Scientist: The target is an SLH domain-containing protein from Eubacteriales, possibly just one domain of it: MEQGLTDTFHPDTPATRADTVTYLWKLAGKPSANDTVTFTDVAPGTEYADAVAWAVEQGITSGTSATTFSPDTTCTRGQIVTFLYRNFAE

The starting antibody Fv is: VH: QVQLVQSGAEVKKPGSSVKVSCKASGGTFSKSFFSWVRQAPGQGLEWMGRITVKSGIANYAQKFQGRVTITADKSTSTAYMELSSLRSEDTAVYYCARDEKVRLGGSYILAMAVWGQGTAVTVSS VL: DIQMTQSPSSLSASVGDRVTITCRASQSVSEFLSWYQQKPGKAPKLLIYAADNLQSGVPSRFSGSGSGTDFTLTITSLQPEDFATYYCQQSFGFGVTFGQGTKVEIK

Backbone model:
């Protein structure tokens, strides 16, 4: 497991959807998104806006509607832990 | 026309592993998404996970934590699912499916548009 | 996890009947819902994606509706080839789950 992952992501602390995709995006090396993804509740130019676009494009997660992402809503922790362990453990 | 051809049926002992292949023809493999779904005898469909071929990142169902690994080989246009520590309740038909990314407003939905023929895996002593 | 509950578990109907199958999610999945048909011994087949979009090659007698937690698959004139099991499937957020299935039998 990468050192920064365990220090930053605590299973008992609520993580927002924006926090979660930003964390995954940073672990993946901050990749660029190729497709346009726009949500009315995600401001352009924020750091998590890039992470949201990447995560949705890559099929990692979806929006909460056709036009919203709900960046401040908390995530289901079981899916996050499984994803982190399987994709980023070394 | 995208087609998915899976490897043949397998009979396995408890505690062993199985690796099922899914060869894709047609479409652009490197831009594709592949899901794995299983179906135990007489039961419904169960999603196991999905790989995004471009990134190599897999997303797994929580139920299979620590036991499933989904990979893709761009050079052979083949997706793989490996399930370890097999138990009798893992007896099922295992399907691969190519997810299609479809625009939905400012976002996308993935739907399993093309399916392989299924691979029967039997786990018995 | 988001639970998907289908109703009814099974039904019998005559050729020409209108058939309605419902799917209820334990929390909102917005429009991130698809419907599949599975015939015995065959792989599932995508019918409807994003709640109400008909997949290419699927007969127009099939339609979907709903958003949020309550979804419906309708067959407006049931044909003999429509006997099958139907599954709803959500793809909201990080996970994917299927409903338990609805078996449609032709009288």
């Amino acid at each position: 497991m990468e050192q920064g992952l365990t220090d930053t992501f605590h299973p008992d602390t609520p993580a927002t959807r924006a926090d979660t995709v930003t964390y995954l995006w940073k672990l993946a090396g901050k990749p660029s998104a190729n497709d346009t993804v726009t949500f009315t509740d995600v401001a352009p130019g924020t750091e998590y806006a890039d992470a949201v676009a990447w995560a949705v494009e890559q099929g990692i997660t979806s929006g909460t509607s056709a036009t919203t992402f709900s960046p401040d809503t908390t995530c289901t922790r079981g899916q996050i832990v499984t994803f982190l362990y399987r994709n980023f453990a070394e | 026309q995208v087609q998915l051809v899976q490897s043949g049926a397998e009979v396995k002992k408890p505690g062993s592993s199985v690796k099922v292949s899914c060869k894709a023809s047609g479409g652009t493999f490197s831009k594709s998404f592949f899901s794995w779904v299983r179906q135990a005898p007489g039961q419904g469909l169960e999603w196991m996970g999905r790989i995004t071929v471009k990134s190599g990142i897999a997303n797994y169902a929580q139920k299979f934590q620590g036991r499933v690994t989904i990979t893709a080989d761009k050079s052979t246009s083949t997706a793989y699912m490996e399930l370890s520590s097999l138990r009798s309740e893992d007896t099922a038909v295992y399907y691969c499916a190519r997810d299609e990314k479809v625009r939905l407003g400012g976002s996308y939905i993935l739907a399993m548009a093309v399916w392989g023929q299924g691979t029967a895996v039997t786990v018995s002593s | 996890d988001i639970q998907m509950t289908q109703s009814p578990s099974s039904l019998s109907a005559s050729v020409g009947d209108r058939v309605t199958i419902t799917c209820r999610a334990s929390q909102s999945v917005s429009e991130f819902l698809s419907w599949y048909q599975q015939k015995p011994g065959k792989a599932p087949k995508l019918l409807i994606y994003a709640a109400d979009n008909l997949q290419s090659g699927v007969p127009s007698r099939f339609s979907g509706s709903g958003s949020g937690t309550d979804f419906t698959l309708t067959i407006t004139s049931l044909q003999p080839e429509d006997f099958a099991t139907y599954y709803c499937q959500q793809s909201f957020g990080f996970g994917v789950t299927f409903g338990q299935g609805t078996k449609v039998e032709i009288k």

Colleague: All structures and binding effects here are computed rather than measured, so they may be mistaken.

Scientist: Round one changes R to L at HC position 50, in CDR-H2, numbering sequentially along each chain. What is the predicted effect on binding?

Colleague: Decline. Neither version has a reliable pose, so contacts can't explain it.

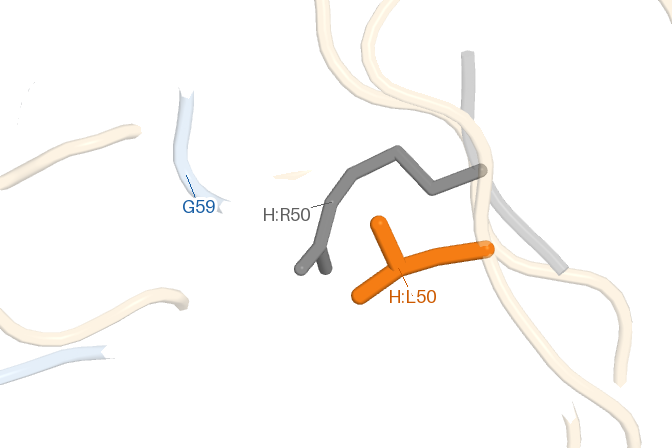
HC R50L near target G59, with the old side chain gray, the new one orange and target residues blue. Here and below, any dashes link polar atoms that lie close in one sampled model; the text goes by what most predictions agree on, which may be fewer bonds.

Scientist: With S to D at LC position 91, in CDR-L3, would the model hold the target more firmly?

Colleague: No, less firmly. This adds a negative charge, but the antibody's placement remains too uncertain to give a reason.

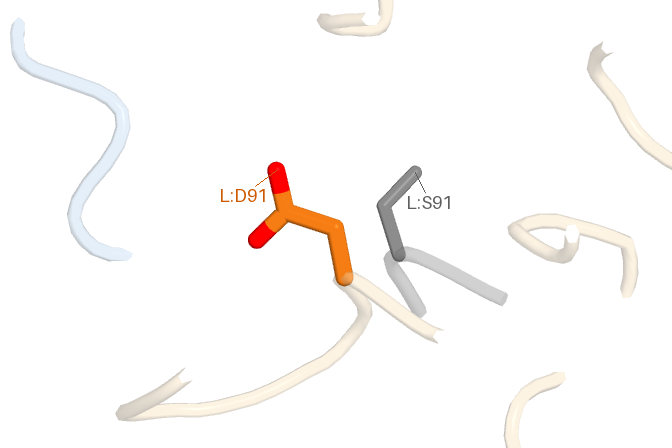
LC S91D, with no target residue close enough to draw.

Scientist: What's the verdict on S to A at HC position 107, in CDR-H3, with F to V at LC position 32, in CDR-L1?

Colleague: Unfavorable: weaker predicted binding. A hydroxyl and an aromatic ring go together, and the pose is still unresolved.

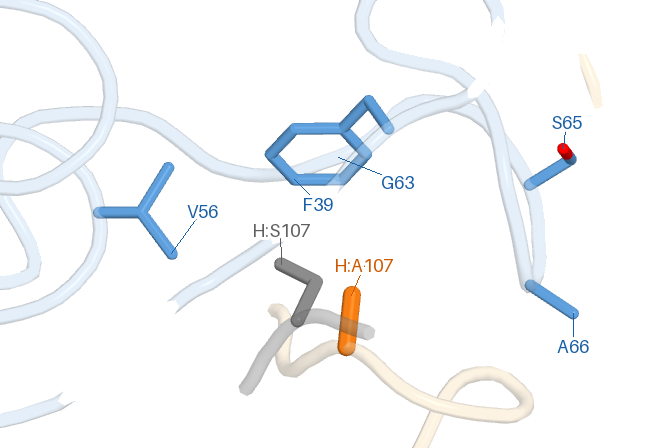
HC S107A near target F39, V56, G63, S65 and A66.

Scientist: Does I to R at HC position 57, with F to E at LC position 94, undermine the starting design?

Colleague: Yes, predicted binding falls. Both trade hydrophobic side chains for charges, though no trustworthy pose shows which matters.

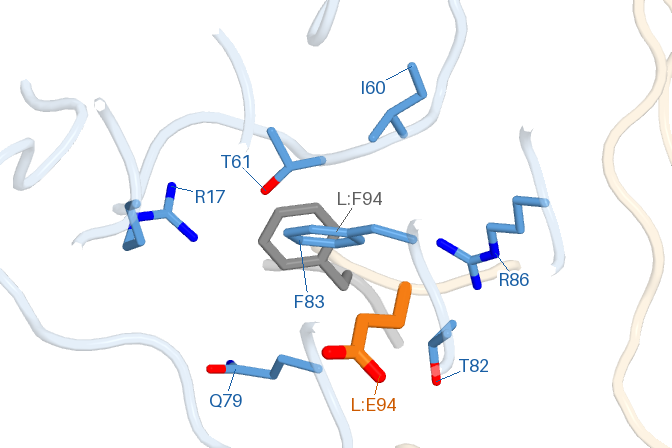
LC F94E near target R17, I60, T61 and Q79.

Scientist: Does F to I at LC position 92, in CDR-L3, give a tighter hold?

Colleague: Seemingly yes, by a large predicted margin, and this becomes the working design. A credible pose emerges, with LC I92 against target T64. The smaller, branched side chain may fit where the ring could not.

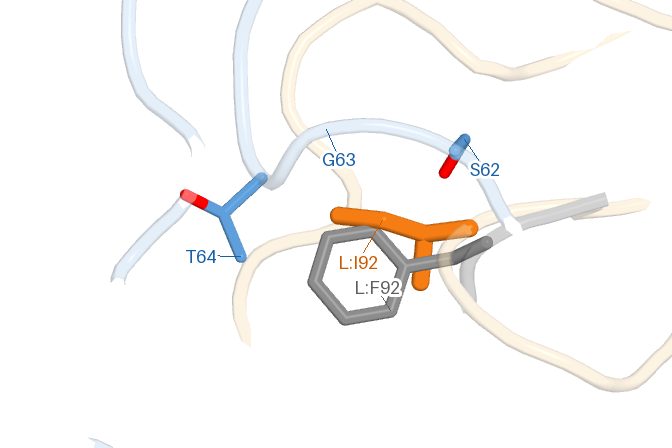
LC F92I beside target S62, G63 and T64.

Scientist: Next come K to E at HC position 54 and G to A at HC position 106. K54 grazes target Q58, and G106 shares a backbone hydrogen bond with target A66. Would skipping these mean missing a better binder?

Colleague: Yes, predicted binding improves, and both carry forward. HC A106 keeps that bond and adds packing on target T38 and F39. HC E54 still only grazes Q58, and HC I57 leaves target F88. The added methyl plausibly fills a gap, but neither change is tested alone.

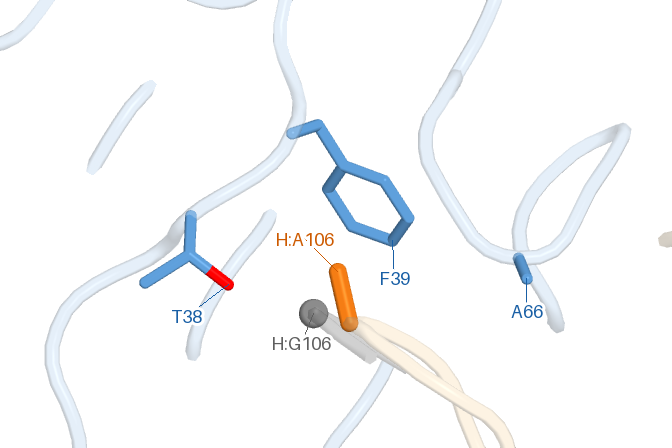
HC G106A beside target T38, F39 and A66.

Scientist: Now F to I at LC position 32 and G to F at LC position 95. F32 rests on target S62, G63 and S65, while G95 has no steady contact. The prediction?

Colleague: Decline. LC I32 loses S65 and only brushes the other two. LC F95 reaches target Q79 and I80, and some contacts form elsewhere, but HC A106 loses target T38. A flat ring may suit this small-residue loop best, although the changes are confounded.

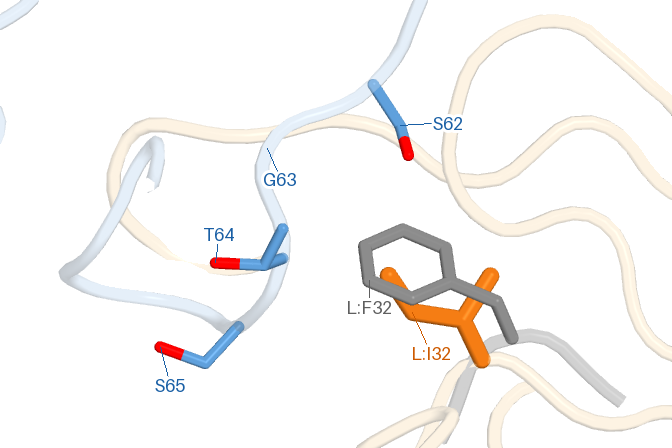
LC F32I beside target S62, G63, T64 and S65.

Scientist: Take F to I at HC position 33 and T to S at HC position 52. F33, in CDR-H1, skims target Q58 and G59; T52 packs against Q58 and hydrogen-bonds to its backbone. Would the hold be firmer?

Colleague: Yes, it is predicted to be firmer, and both join the working design. HC I33 remains marginal, while S52 keeps the backbone bond and adds one to Q58's side chain. HC E54 now bonds and packs with Q58, and HC R50 bonds to target I60's backbone. Trimming bulk may let these polar groups settle closer.

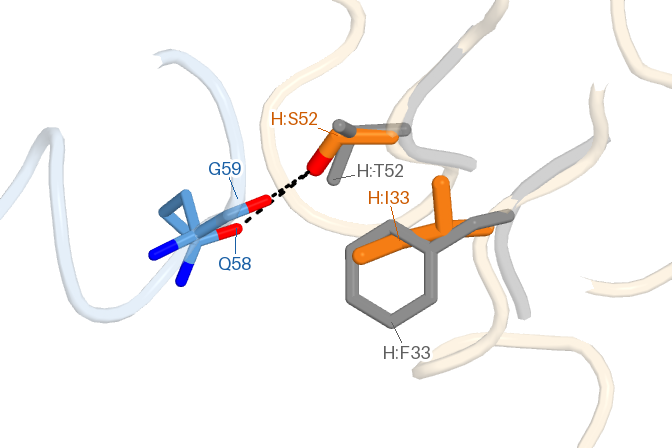
HC T52S and F33I beside target Q58 and G59.

Scientist: HC L104, in CDR-H3, hardly reaches target A66. What's the verdict on L to Y at position 104?

Colleague: Indifferent: no real predicted difference, so the working design stands. Tyrosine lies against target S65 and A66, but LC S30 loses S65, perhaps canceling the gain.

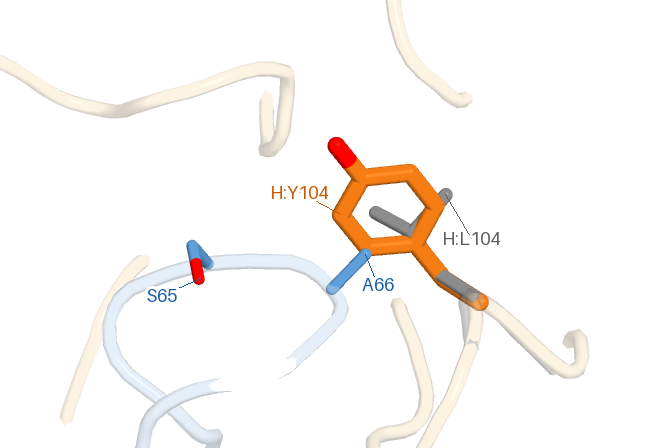
HC L104Y beside target S65 and A66.

Scientist: Consider S to A at HC position 55 and D to L at HC position 99. S55 packs on target W54 and Q58, with its backbone bonded to Q58; D99 has no lasting contact. Does this undermine the working design?

Colleague: No, it keeps pace in the predictions, without replacing it. HC A55 keeps Q58 but loses W54, and L99 stays off the target. HC I57 gains target L24 and HC Y108 bonds to target D35, to no evident benefit.

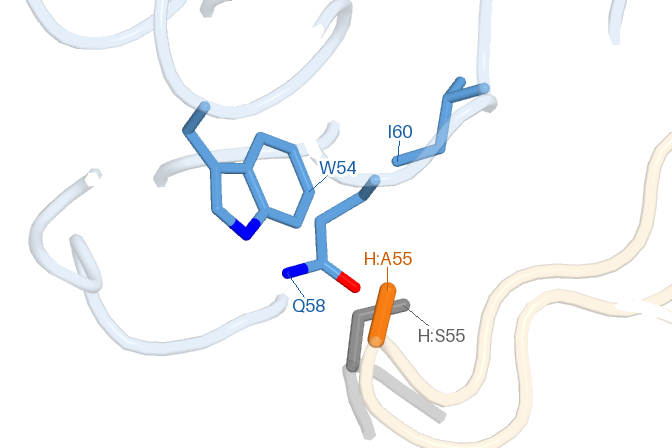
HC S55A beside target W54, Q58 and I60.

Scientist: Does S to A at HC position 55 grip more tightly on its own?

Colleague: Seemingly not; the modelled grip stays similar. Alanine keeps both the packing and the hydrogen bond. That bond uses the antibody's backbone, so the hydroxyl appears dispensable.

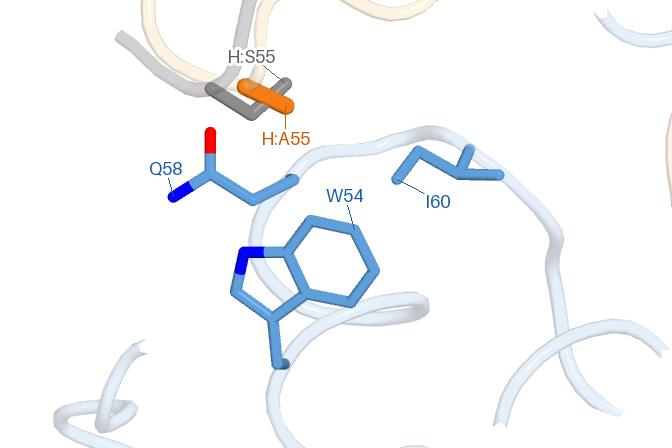
HC S55A alone, beside target W54, Q58 and I60.

Scientist: I'm tempted to drop that same change paired with N to T at LC position 53, a CDR-L2 residue without steady target contact. Would I miss a better binder?

Colleague: No, it is expected to bind about the same. HC A55 loses target W54 and adds a backbone bond to target R86, while LC T53 remains uninvolved.

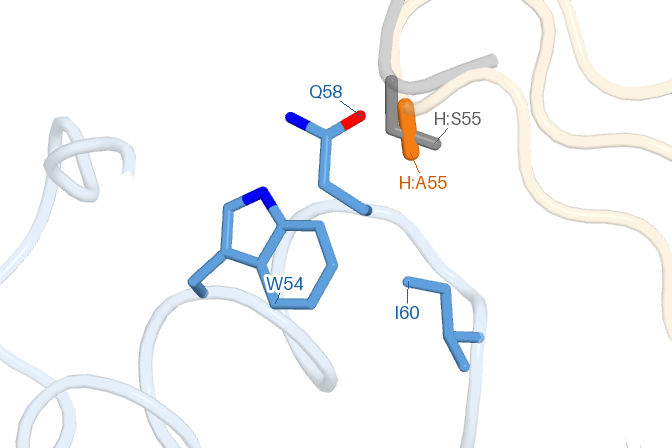
HC S55A, from the pairing with LC N53T, beside target W54, Q58 and I60.

Scientist: What effect is predicted from combining S to A at HC position 55 with L to Y at HC position 104?

Colleague: None. HC Y104 again picks up target S65 as LC S30 loses it. HC A55 loses target W54, and HC Y108 bonds to target D35. Contacts seem merely redistributed.

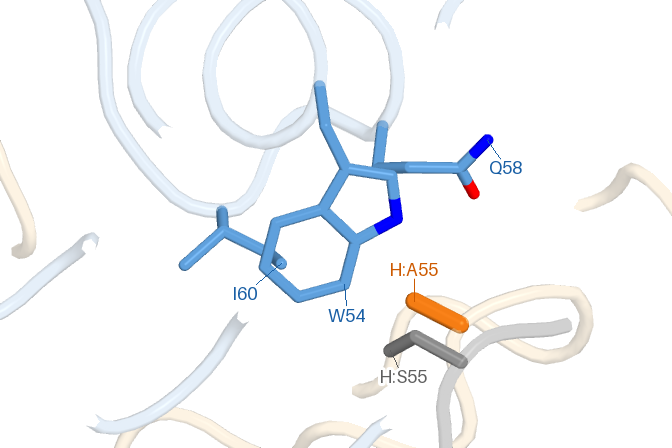
HC S55A, from the pairing with HC L104Y, beside target W54, Q58 and I60.

Scientist: Neither HC E100 nor LC L33 steadily touches the target. Would E to D at position 100 and L to F at position 33 hold it more firmly?

Colleague: No, about as firmly as before in the model. Neither replacement engages the target, which probably explains it.

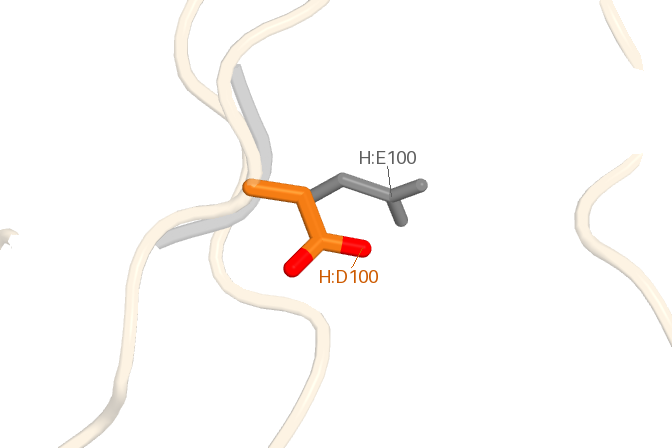
HC E100D, with no target residue close enough to draw.

Scientist: What's the verdict on A to Y at HC position 106 with L to F at HC position 110? A106 has its contacts with target T38, F39 and A66, and L110 rests on target G59.

Colleague: Unfavorable: weaker predicted binding. Both keep their contacts and HC Y106 adds target T67, but the pose shifts. Despite new contacts around target F83, R86 and N87, HC R50 and S52 lose their bonds to the target backbone at I60 and Q58. The added bulk may push the antibody out of register.

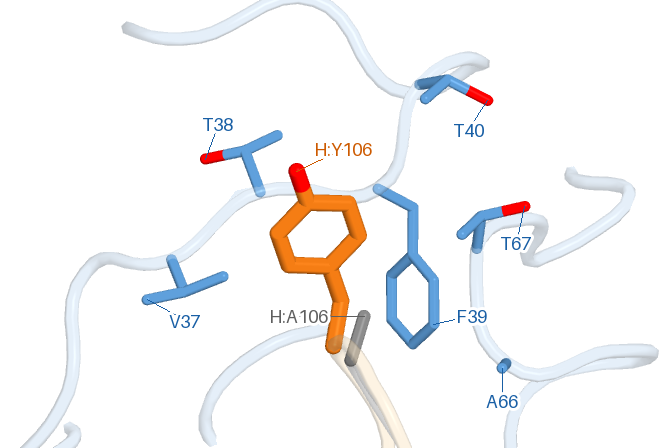
HC A106Y beside target T38, F39, A66 and T67.

Scientist: LC S30 sits against target S65. Does S to D at position 30, alongside S to A at HC position 55, undermine anything?

Colleague: No, predicted binding keeps pace. Both retain their contacts, and HC Y108 bonds to target D35. The charge seems tolerated, but the working design stays.

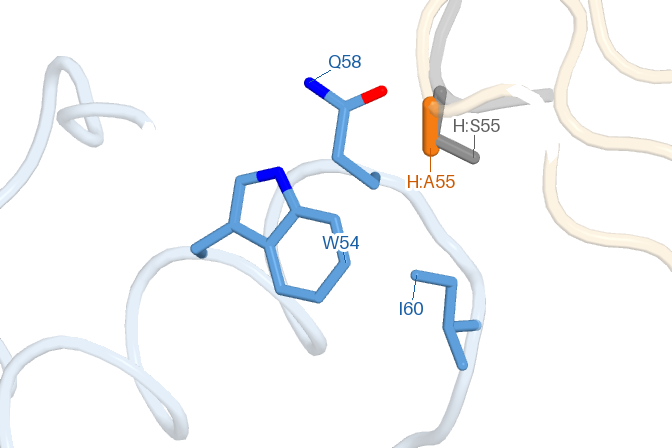
HC S55A, from the pairing with LC S30D, beside target W54, Q58 and I60.

Scientist: Try I to D at HC position 33 and F to Y at LC position 94. I33 skims target Q58 and G59, while F94 nestles against target T20, V21, I60 and T61. Is the hold tighter?

Colleague: Seemingly not; the predicted grip loosens greatly. LC Y94 keeps only T61, HC D33 stays marginal, and the pose shifts. HC R50 loses its bonds to target G59 and I60, and HC E54 its bond to Q58. The hydroxyl may disturb a largely nonpolar patch, or the aspartate may divert R50; this pairing can't distinguish them.

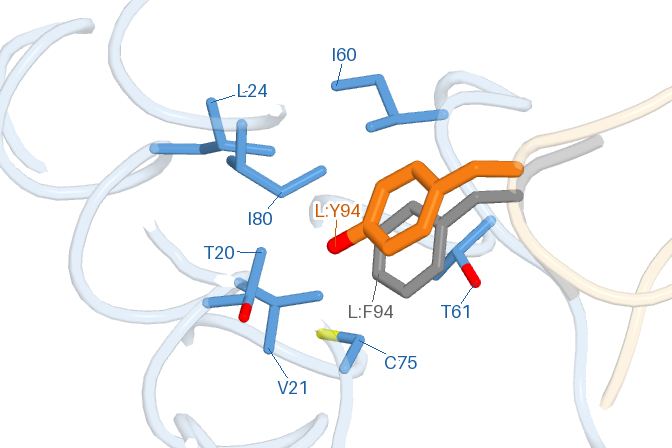
LC F94Y beside target T20, V21, I60 and T61.

Scientist: Which design comes out best overall?

Colleague: The one from round eight, carrying LC F92I and HC F33I, T52S, K54E and G106A. Its predicted binding far exceeds the starting design's, with a confidently modelled interface.

Its sequence is: VH: QVQLVQSGAEVKKPGSSVKVSCKASGGTFSKSIFSWVRQAPGQGLEWMGRISVESGIANYAQKFQGRVTITADKSTSTAYMELSSLRSEDTAVYYCARDEKVRLGASYILAMAVWGQGTAVTVSS VL: DIQMTQSPSSLSASVGDRVTITCRASQSVSEFLSWYQQKPGKAPKLLIYAADNLQSGVPSRFSGSGSGTDFTLTITSLQPEDFATYYCQQSIGFGVTFGQGTKVEIK

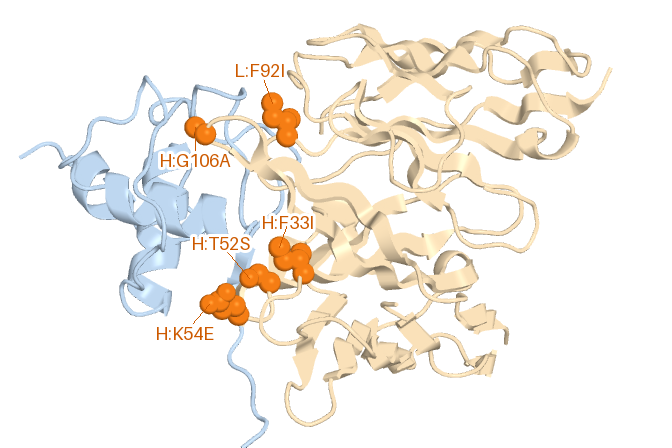
The final complex, with the target pale blue, the binder pale orange and side chains that differ from the start as orange spheres.

Scientist: So what does this target want from a binder?

Colleague: The predictions favor close complementarity to target residues 54 through 66. That means hydrogen-bonding side chains at HC R50, S52 and E54 for Q58 and the neighboring backbone, and a small residue at HC 55. On the LC, they favor isoleucine at 92 against target T64, the one gain traced to a single change, and keeping phenylalanines at 32 and 94. In CDR-H3, compact A106 sits on target T38 and F39, while R103 forms a salt bridge with target D35.

They discourage extra bulk at HC 106 and 110 and added polarity at HC 33 and LC 94, though those warnings come from paired changes. They also disfavor replacing HC R50 with leucine or LC S91 with aspartate. Extra contacts seem to offer little when they displace existing ones.